# Reshaping a nanobody against bacterial adenylate kinase

A lysine at the end of a glycine-rich, phosphate-binding loop marks this site on bacterial adenylate kinase, our target. All structures and outcomes here come from computation, not from measurement.

Target: MYLIILGPPGAGKGTQSVLIAQKLGIKHLSTGEILRQAVTESTTLGLKAKEVMDSGNLVSDDIMIGIIKEAISDESAKKGFILDGFPRTIQQAEELDKIMDSLGYSSARVINITLDDNELIRRMLGRGRKDDTAETIKNRLNVYKEQTAPVKEHYSKKSAVFDIYGIGSINEINDRILEVLK

Starting nanobody: QVQLQESGGGLVQAGGSLRLSCAASERISSFYIMGWFRQGPGKEREFAAAIRGKDGSTYYADSVKGRFTISRDNDKNTVYLQMNSLKPDDTAVYYCAARFYPGGWGILLEDDFDYWGQGTQVTVSS

Numbering runs sequentially along each chain, not by an antibody scheme. The binder's CDR3 loop makes most of the starting interface. Its Phe100 and Tyr101 rest against target Leu35 and Met53, Asp111 hydrogen-bonds to the glycine-rich loop, and Tyr115 to target Glu33.

## Trial 1: Thr103, Glu112

Threonine in place of Gly103 and glutamate in place of Asp112 are predicted to boost binding. The Thr103 backbone hydrogen-bonds to target Arg88, which glycine only grazes, while Glu112 just reaches target Pro9 and Gly10. Threonine may steady CDR3. Both mutations enter the running best, the basis for each new trial.

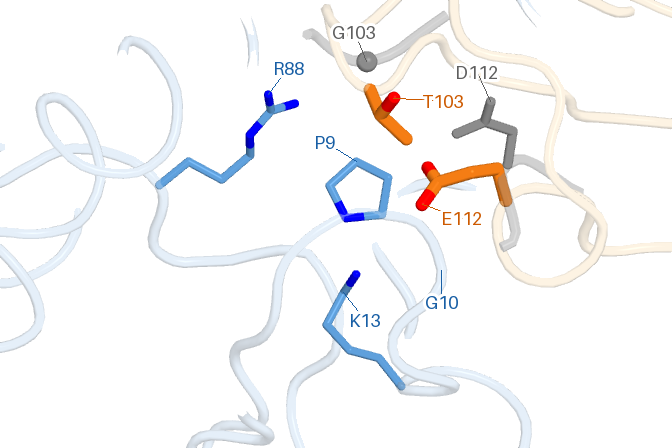
Thr103 and Glu112 (orange) replace the old residues (gray) near target Pro9, Gly10 and Arg88 (blue). The close-ups each come from a single predicted structure, whose polar contacts are dashed; the text counts only contacts that most of the models share.

## Trial 2: Ala106, Ile109, Asp115

With alanine in place of Gly106, isoleucine in place of Leu109 and aspartate in place of Tyr115, computed binding drops sharply. No reliable pose emerges. Aspartate might repel target Glu33, the tyrosine's hydrogen-bond partner.

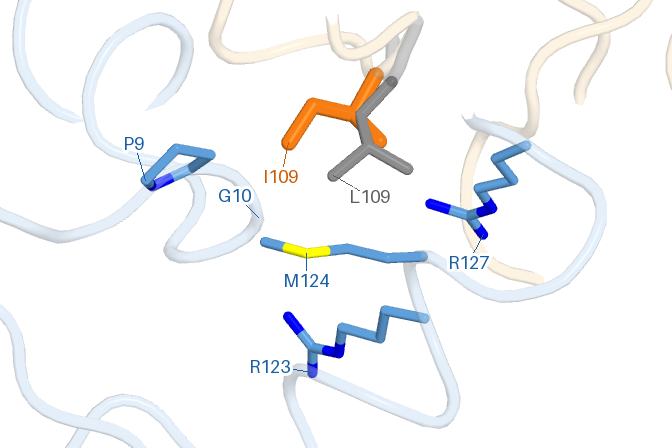
Isoleucine in place of Leu109, near target Pro9, Met124 and Arg127.

## Trial 3: Ile106, Val107, Val109, Gln112

Isoleucine in place of Gly106, valine in place of both Ile107 and Leu109, and glutamine in place of Glu112 badly underperform in silico. The complex is uncertain, but the smaller valines may fall short of target Met124, which both original side chains touch.

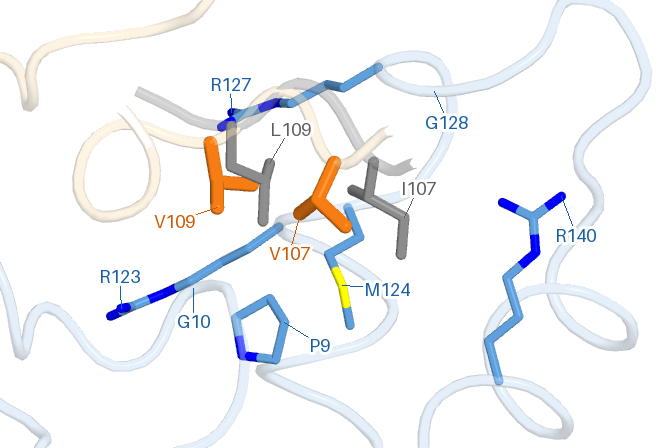
Valines in place of Ile107 and Leu109, near target Met124, Arg127 and Arg140.

## Trial 4: Trp101, Phe107, Glu111

Tryptophan in place of Tyr101, phenylalanine in place of Ile107 and glutamate in place of Asp111 are predicted to be very damaging. The binder cannot be placed reliably. Each mutation enlarges a contacting side chain, so crowding is plausible.

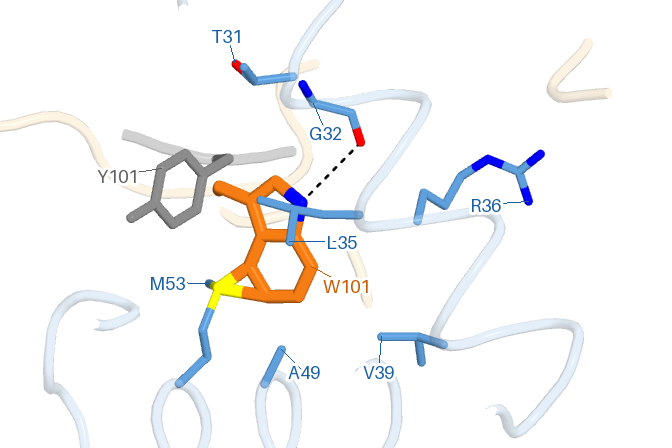
Tryptophan in place of Tyr101, near target Leu35 and Met53.

## Trial 5: Leu26, Asn59, Gln109

Leucine in place of Glu26, asparagine in place of Tyr59 and glutamine in place of Leu109 are predicted to diminish binding. In CDR1, Leu26 gives up a salt bridge to target Arg36. Polar Gln109 keeps target Arg127 but loses the nonpolar Pro9 and Met124. Either loss could matter, while binder position 59 stays peripheral.

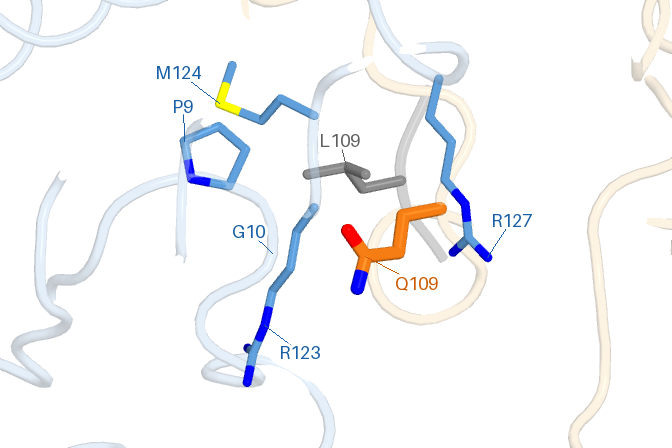
Glutamine in place of Leu109, near target Pro9, Met124 and Arg127.

## Trial 6: Asp110, Thr111

With aspartate in place of Glu110 and threonine in place of Asp111, predicted affinity falls steeply. There is no dependable pose. Glu110 has no steady partner, so suspicion rests on losing Asp111, whose carboxylate suits the backbone amides of target Gly10, Ala11 and Gly12.

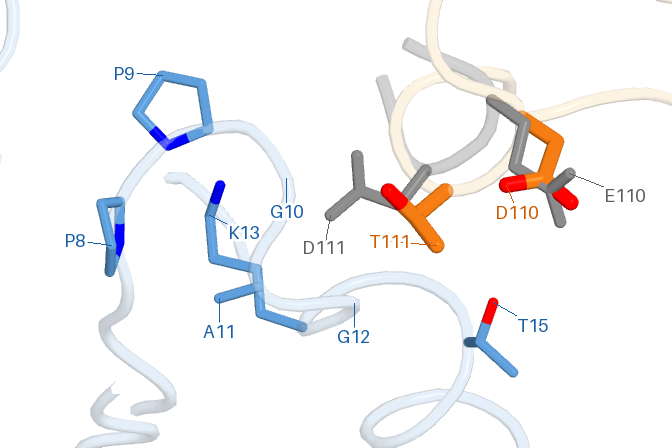
Binder mutations Asp110 and Thr111, near target Gly10, Ala11 and Gly12.

## Trial 7: Met100, Asp104, Val115

Methionine in place of Phe100, aspartate in place of Gly104 and valine in place of Tyr115 send computed binding far down. The new contacts are unknown. Losing the Phe100 ring, which lies against target Leu35, Arg36, Val39 and Met53, may contribute.

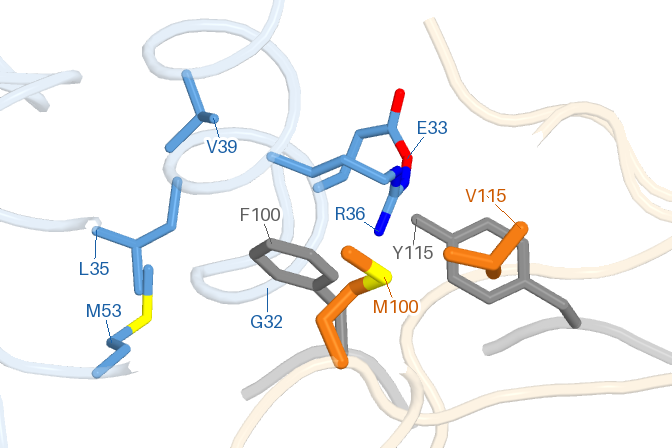
Binder mutations Met100 and Val115, near target Glu33, Leu35 and Arg36.

## Trial 8: Ile101, Asn115

Isoleucine in place of Tyr101 and asparagine in place of Tyr115 are predicted to diminish binding greatly. The pose is unresolved, but isoleucine cannot reproduce tyrosine's hydrogen bond to the target Val59 backbone, and asparagine may not reach target Glu33.

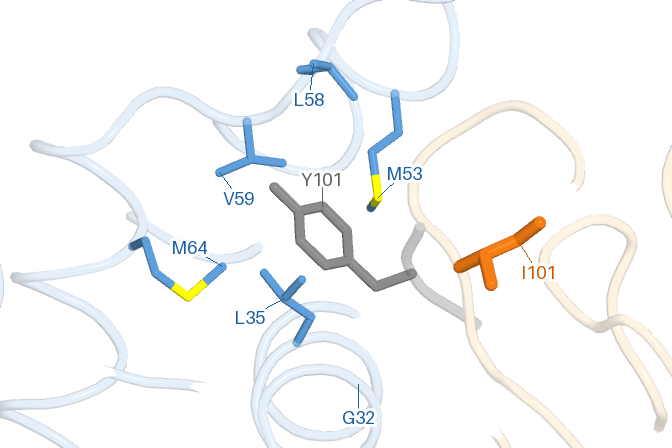
Isoleucine in place of Tyr101, near target Leu35, Val59 and Met64.

## Trial 9: Phe101, Leu107, Phe108

Phenylalanine in place of both Tyr101 and Leu108, with leucine in place of Ile107, underperforms in silico. Lacking the hydroxyl, Phe101 keeps target Leu35 and Met53 but loses Met64 and the Val59 hydrogen bond. Leu107 loses target Arg140, and Thr103 its bond to target Arg88. New Phe108 contacts with target Arg127 and Gly128 apparently cannot compensate.

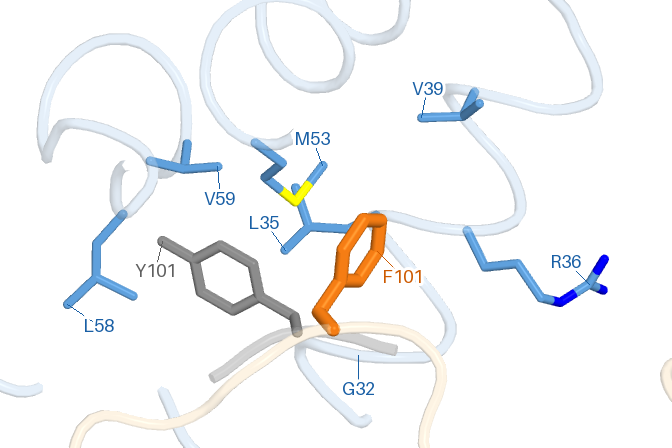
Phenylalanine in place of Tyr101, near target Leu35, Met53 and Val59.

## Trial 10: Glu111, Met115

Glutamate in place of Asp111 and methionine in place of Tyr115 are predicted to be severely damaging. No trustworthy structure results. Charge is preserved, so the acid's extra length or the missing tyrosine bond to target Glu33 may be responsible.

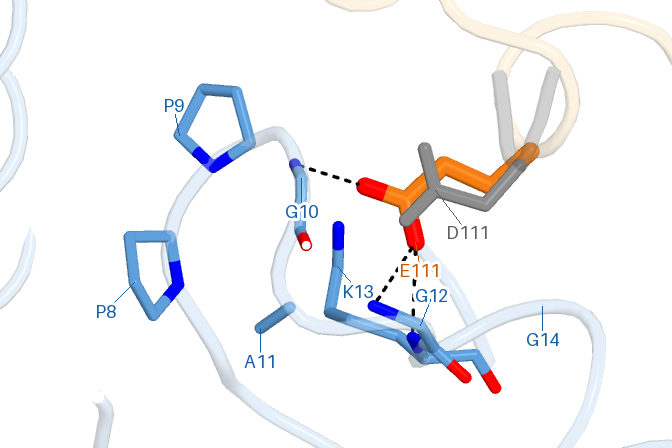
Glutamate in place of Asp111, near target Gly10, Ala11 and Gly12.

## Trial 11: Arg54, Gln99, Asp110

With arginine in place of Lys54, glutamine in place of Arg99 and aspartate in place of Glu110, predicted affinity rises. In CDR2, Arg54 settles against target Gly56, whereas lysine only brushes target Asp54. Binder positions 99 and 110 still lack steady contacts, but the Trp105 backbone gains a hydrogen bond to target Arg140. All three mutations are kept, which further implicates Thr111 in trial 6.

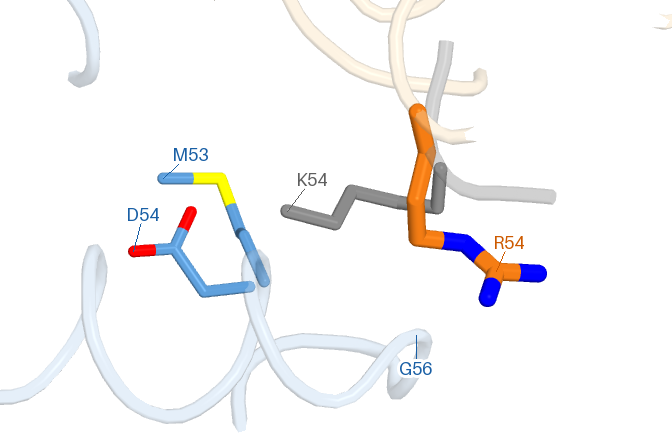
Arginine in place of Lys54, near target Met53, Asp54 and Gly56.

## Trial 12: Met101, Ile109, Glu111

Methionine in place of Tyr101, isoleucine in place of Leu109 and glutamate in place of Asp111 greatly underperform the running best in silico. Met101 loses target Met53 and the Val59 hydrogen bond, and Ile109 loses target Met124. Glu111 retains aspartate's bonds, so the contacts reveal no penalty there.

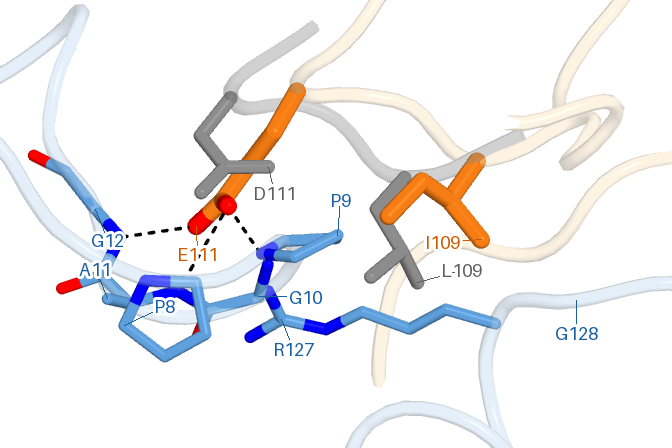
Binder mutations Ile109 and Glu111, near target Pro9, Gly10 and Arg127.

## Trial 13: Thr30, Tyr105, Asp108, Tyr113

Threonine in place of Ser30, tyrosine in place of both Trp105 and Phe113, and aspartate in place of Leu108 are predicted to be advantageous. Tyr105 keeps target Pro9 and Tyr144, adds Pro8 and Lys13, and hydrogen-bonds to the Gly7 backbone.

Where leucine merely skims target Arg127, Asp108 forms salt bridges with target Arg129 and Arg140. Binder Asp110 now pairs with that Arg127. These gains seem to outweigh lost packing by Ile107 and Leu109 and the closeness of Asp108 to target Asp132. Thr30 and Tyr113 make no steady contact. All four mutations carry forward.

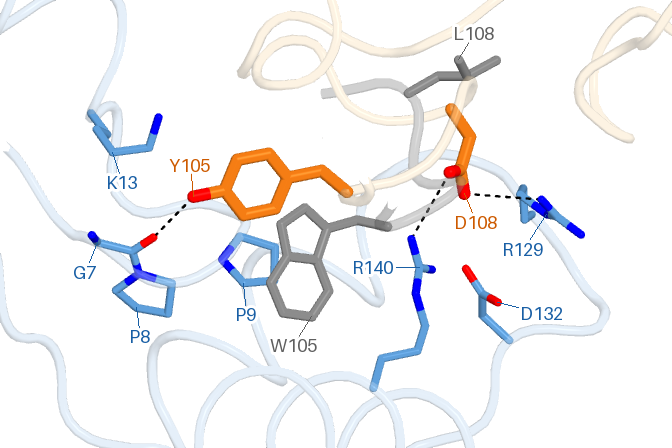
Binder mutations Tyr105 and Asp108, near target Gly7, Lys13, Arg129 and Arg140.

## Trial 14: Leu53, Val107, Thr111

With leucine in place of Gly53, valine in place of Ile107 and threonine in place of Asp111, computed binding goes down sharply. Thr111 loses the hydrogen bond to target Gly10, and Tyr101 and Tyr105 lose theirs to target Val59 and Gly7. Neither Leu53 nor Val107 holds a contact, making the missing carboxylate the likeliest cause.

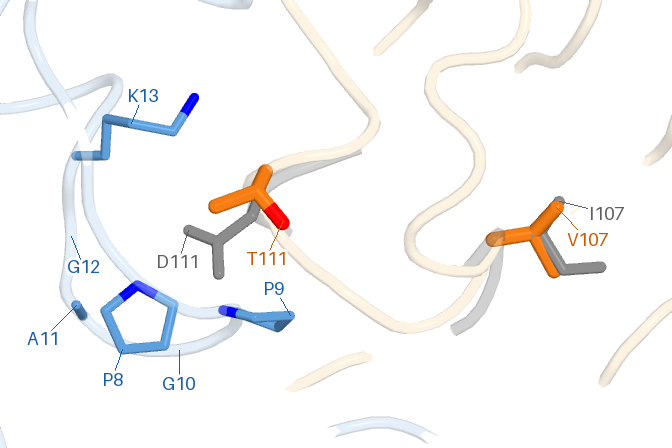
Binder mutations Val107 and Thr111, near target Pro9 and Gly10.

## Trial 15: Leu100, Leu108, Gln110, Glu111

Leucine in place of both Phe100 and Asp108, glutamine in place of Asp110 and glutamate in place of Asp111 are predicted to be highly damaging. The geometry is uncertain, but neutral residues at 108 and 110 cannot keep the salt bridges to the target's arginines.

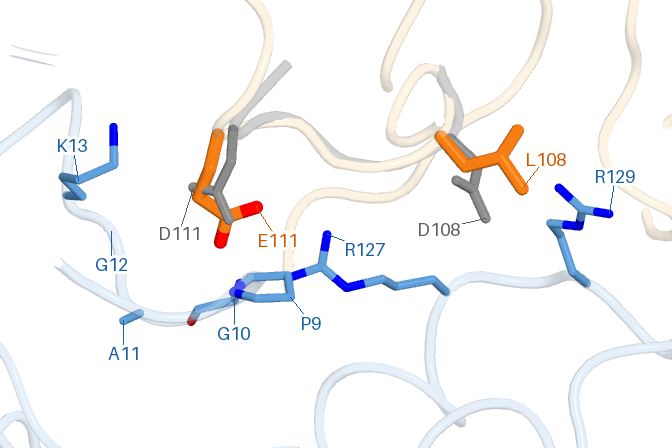
Binder mutations Leu108 and Glu111, laid onto the earlier pose near target Gly10, Arg127 and Arg129.

## Trial 16: Lys54, Gln103, Trp105, Leu108

With lysine in place of Arg54, glutamine in place of Thr103, tryptophan in place of Tyr105 and leucine in place of Asp108, predicted affinity falls far. Gln103 preserves the backbone bond to target Arg88. Trp105 packs broadly but loses the bond to target Gly7, and Leu108 trades salt bridges for packing, suggesting that nonpolar bulk cannot replace these polar contacts.

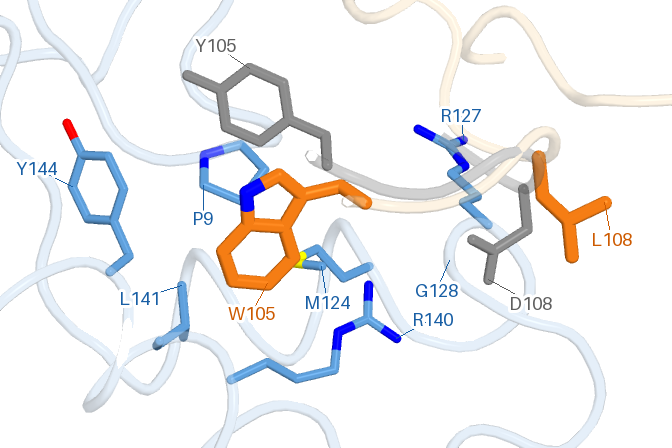
Binder mutations Trp105 and Leu108, near target Pro9, Arg127 and Arg140.

## Trial 17: Trp100, Phe101, Gln105, Asp115

Tryptophan in place of Phe100, phenylalanine in place of Tyr101, glutamine in place of Tyr105 and aspartate in place of Tyr115 are predicted to diminish binding drastically. No convincing complex forms, perhaps because the hydrogen-bonding tyrosines disappear together.

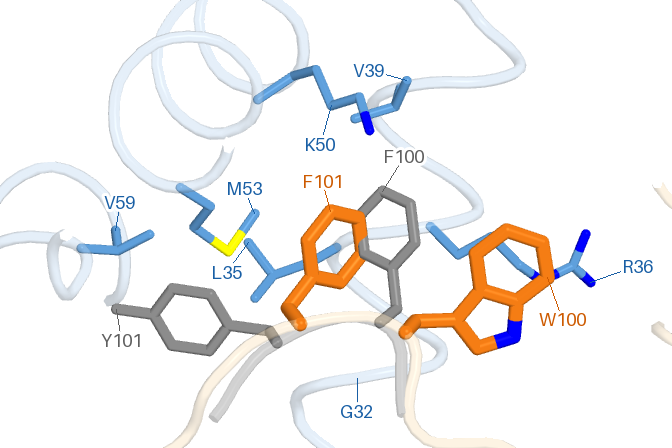
Binder mutations Trp100 and Phe101, near target Leu35, Met53 and Val59.

## What this target wants

The best design, from trial 13, combines the mutations of trials 1, 11 and 13 and far outperforms the start in silico.

Final sequence: QVQLQESGGGLVQAGGSLRLSCAASERISTFYIMGWFRQGPGKEREFAAAIRGRDGSTYYADSVKGRFTISRDNDKNTVYLQMNSLKPDDTAVYYCAAQFYPTGYGIDLDDEYDYWGQGTQVTVSS

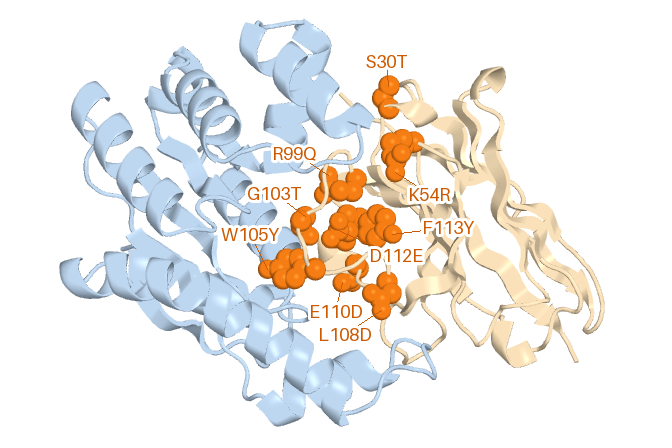
The final complex, with the target pale blue, the binder pale orange and changed side chains as orange spheres.

The predictions favor a CDR3 that combines aromatic packing with well-placed polar groups. Phe100 and Tyr101 cover the target's hydrophobic patch around Leu35 and Met53. Tyrosines at 101, 105 and 115 hydrogen-bond to target Val59, Gly7 and Glu33, respectively, while the Thr103 backbone meets target Arg88.

They also favor acids: Asp111 at the glycine-rich loop, Asp108 and Asp110 among target Arg127, Arg129 and Arg140, and Glu26 beside target Arg36. They disfavor neutralizing those acids, lengthening Asp111 or replacing the contacting tyrosines. Because every trial combines mutations, each single-position preference remains an inference.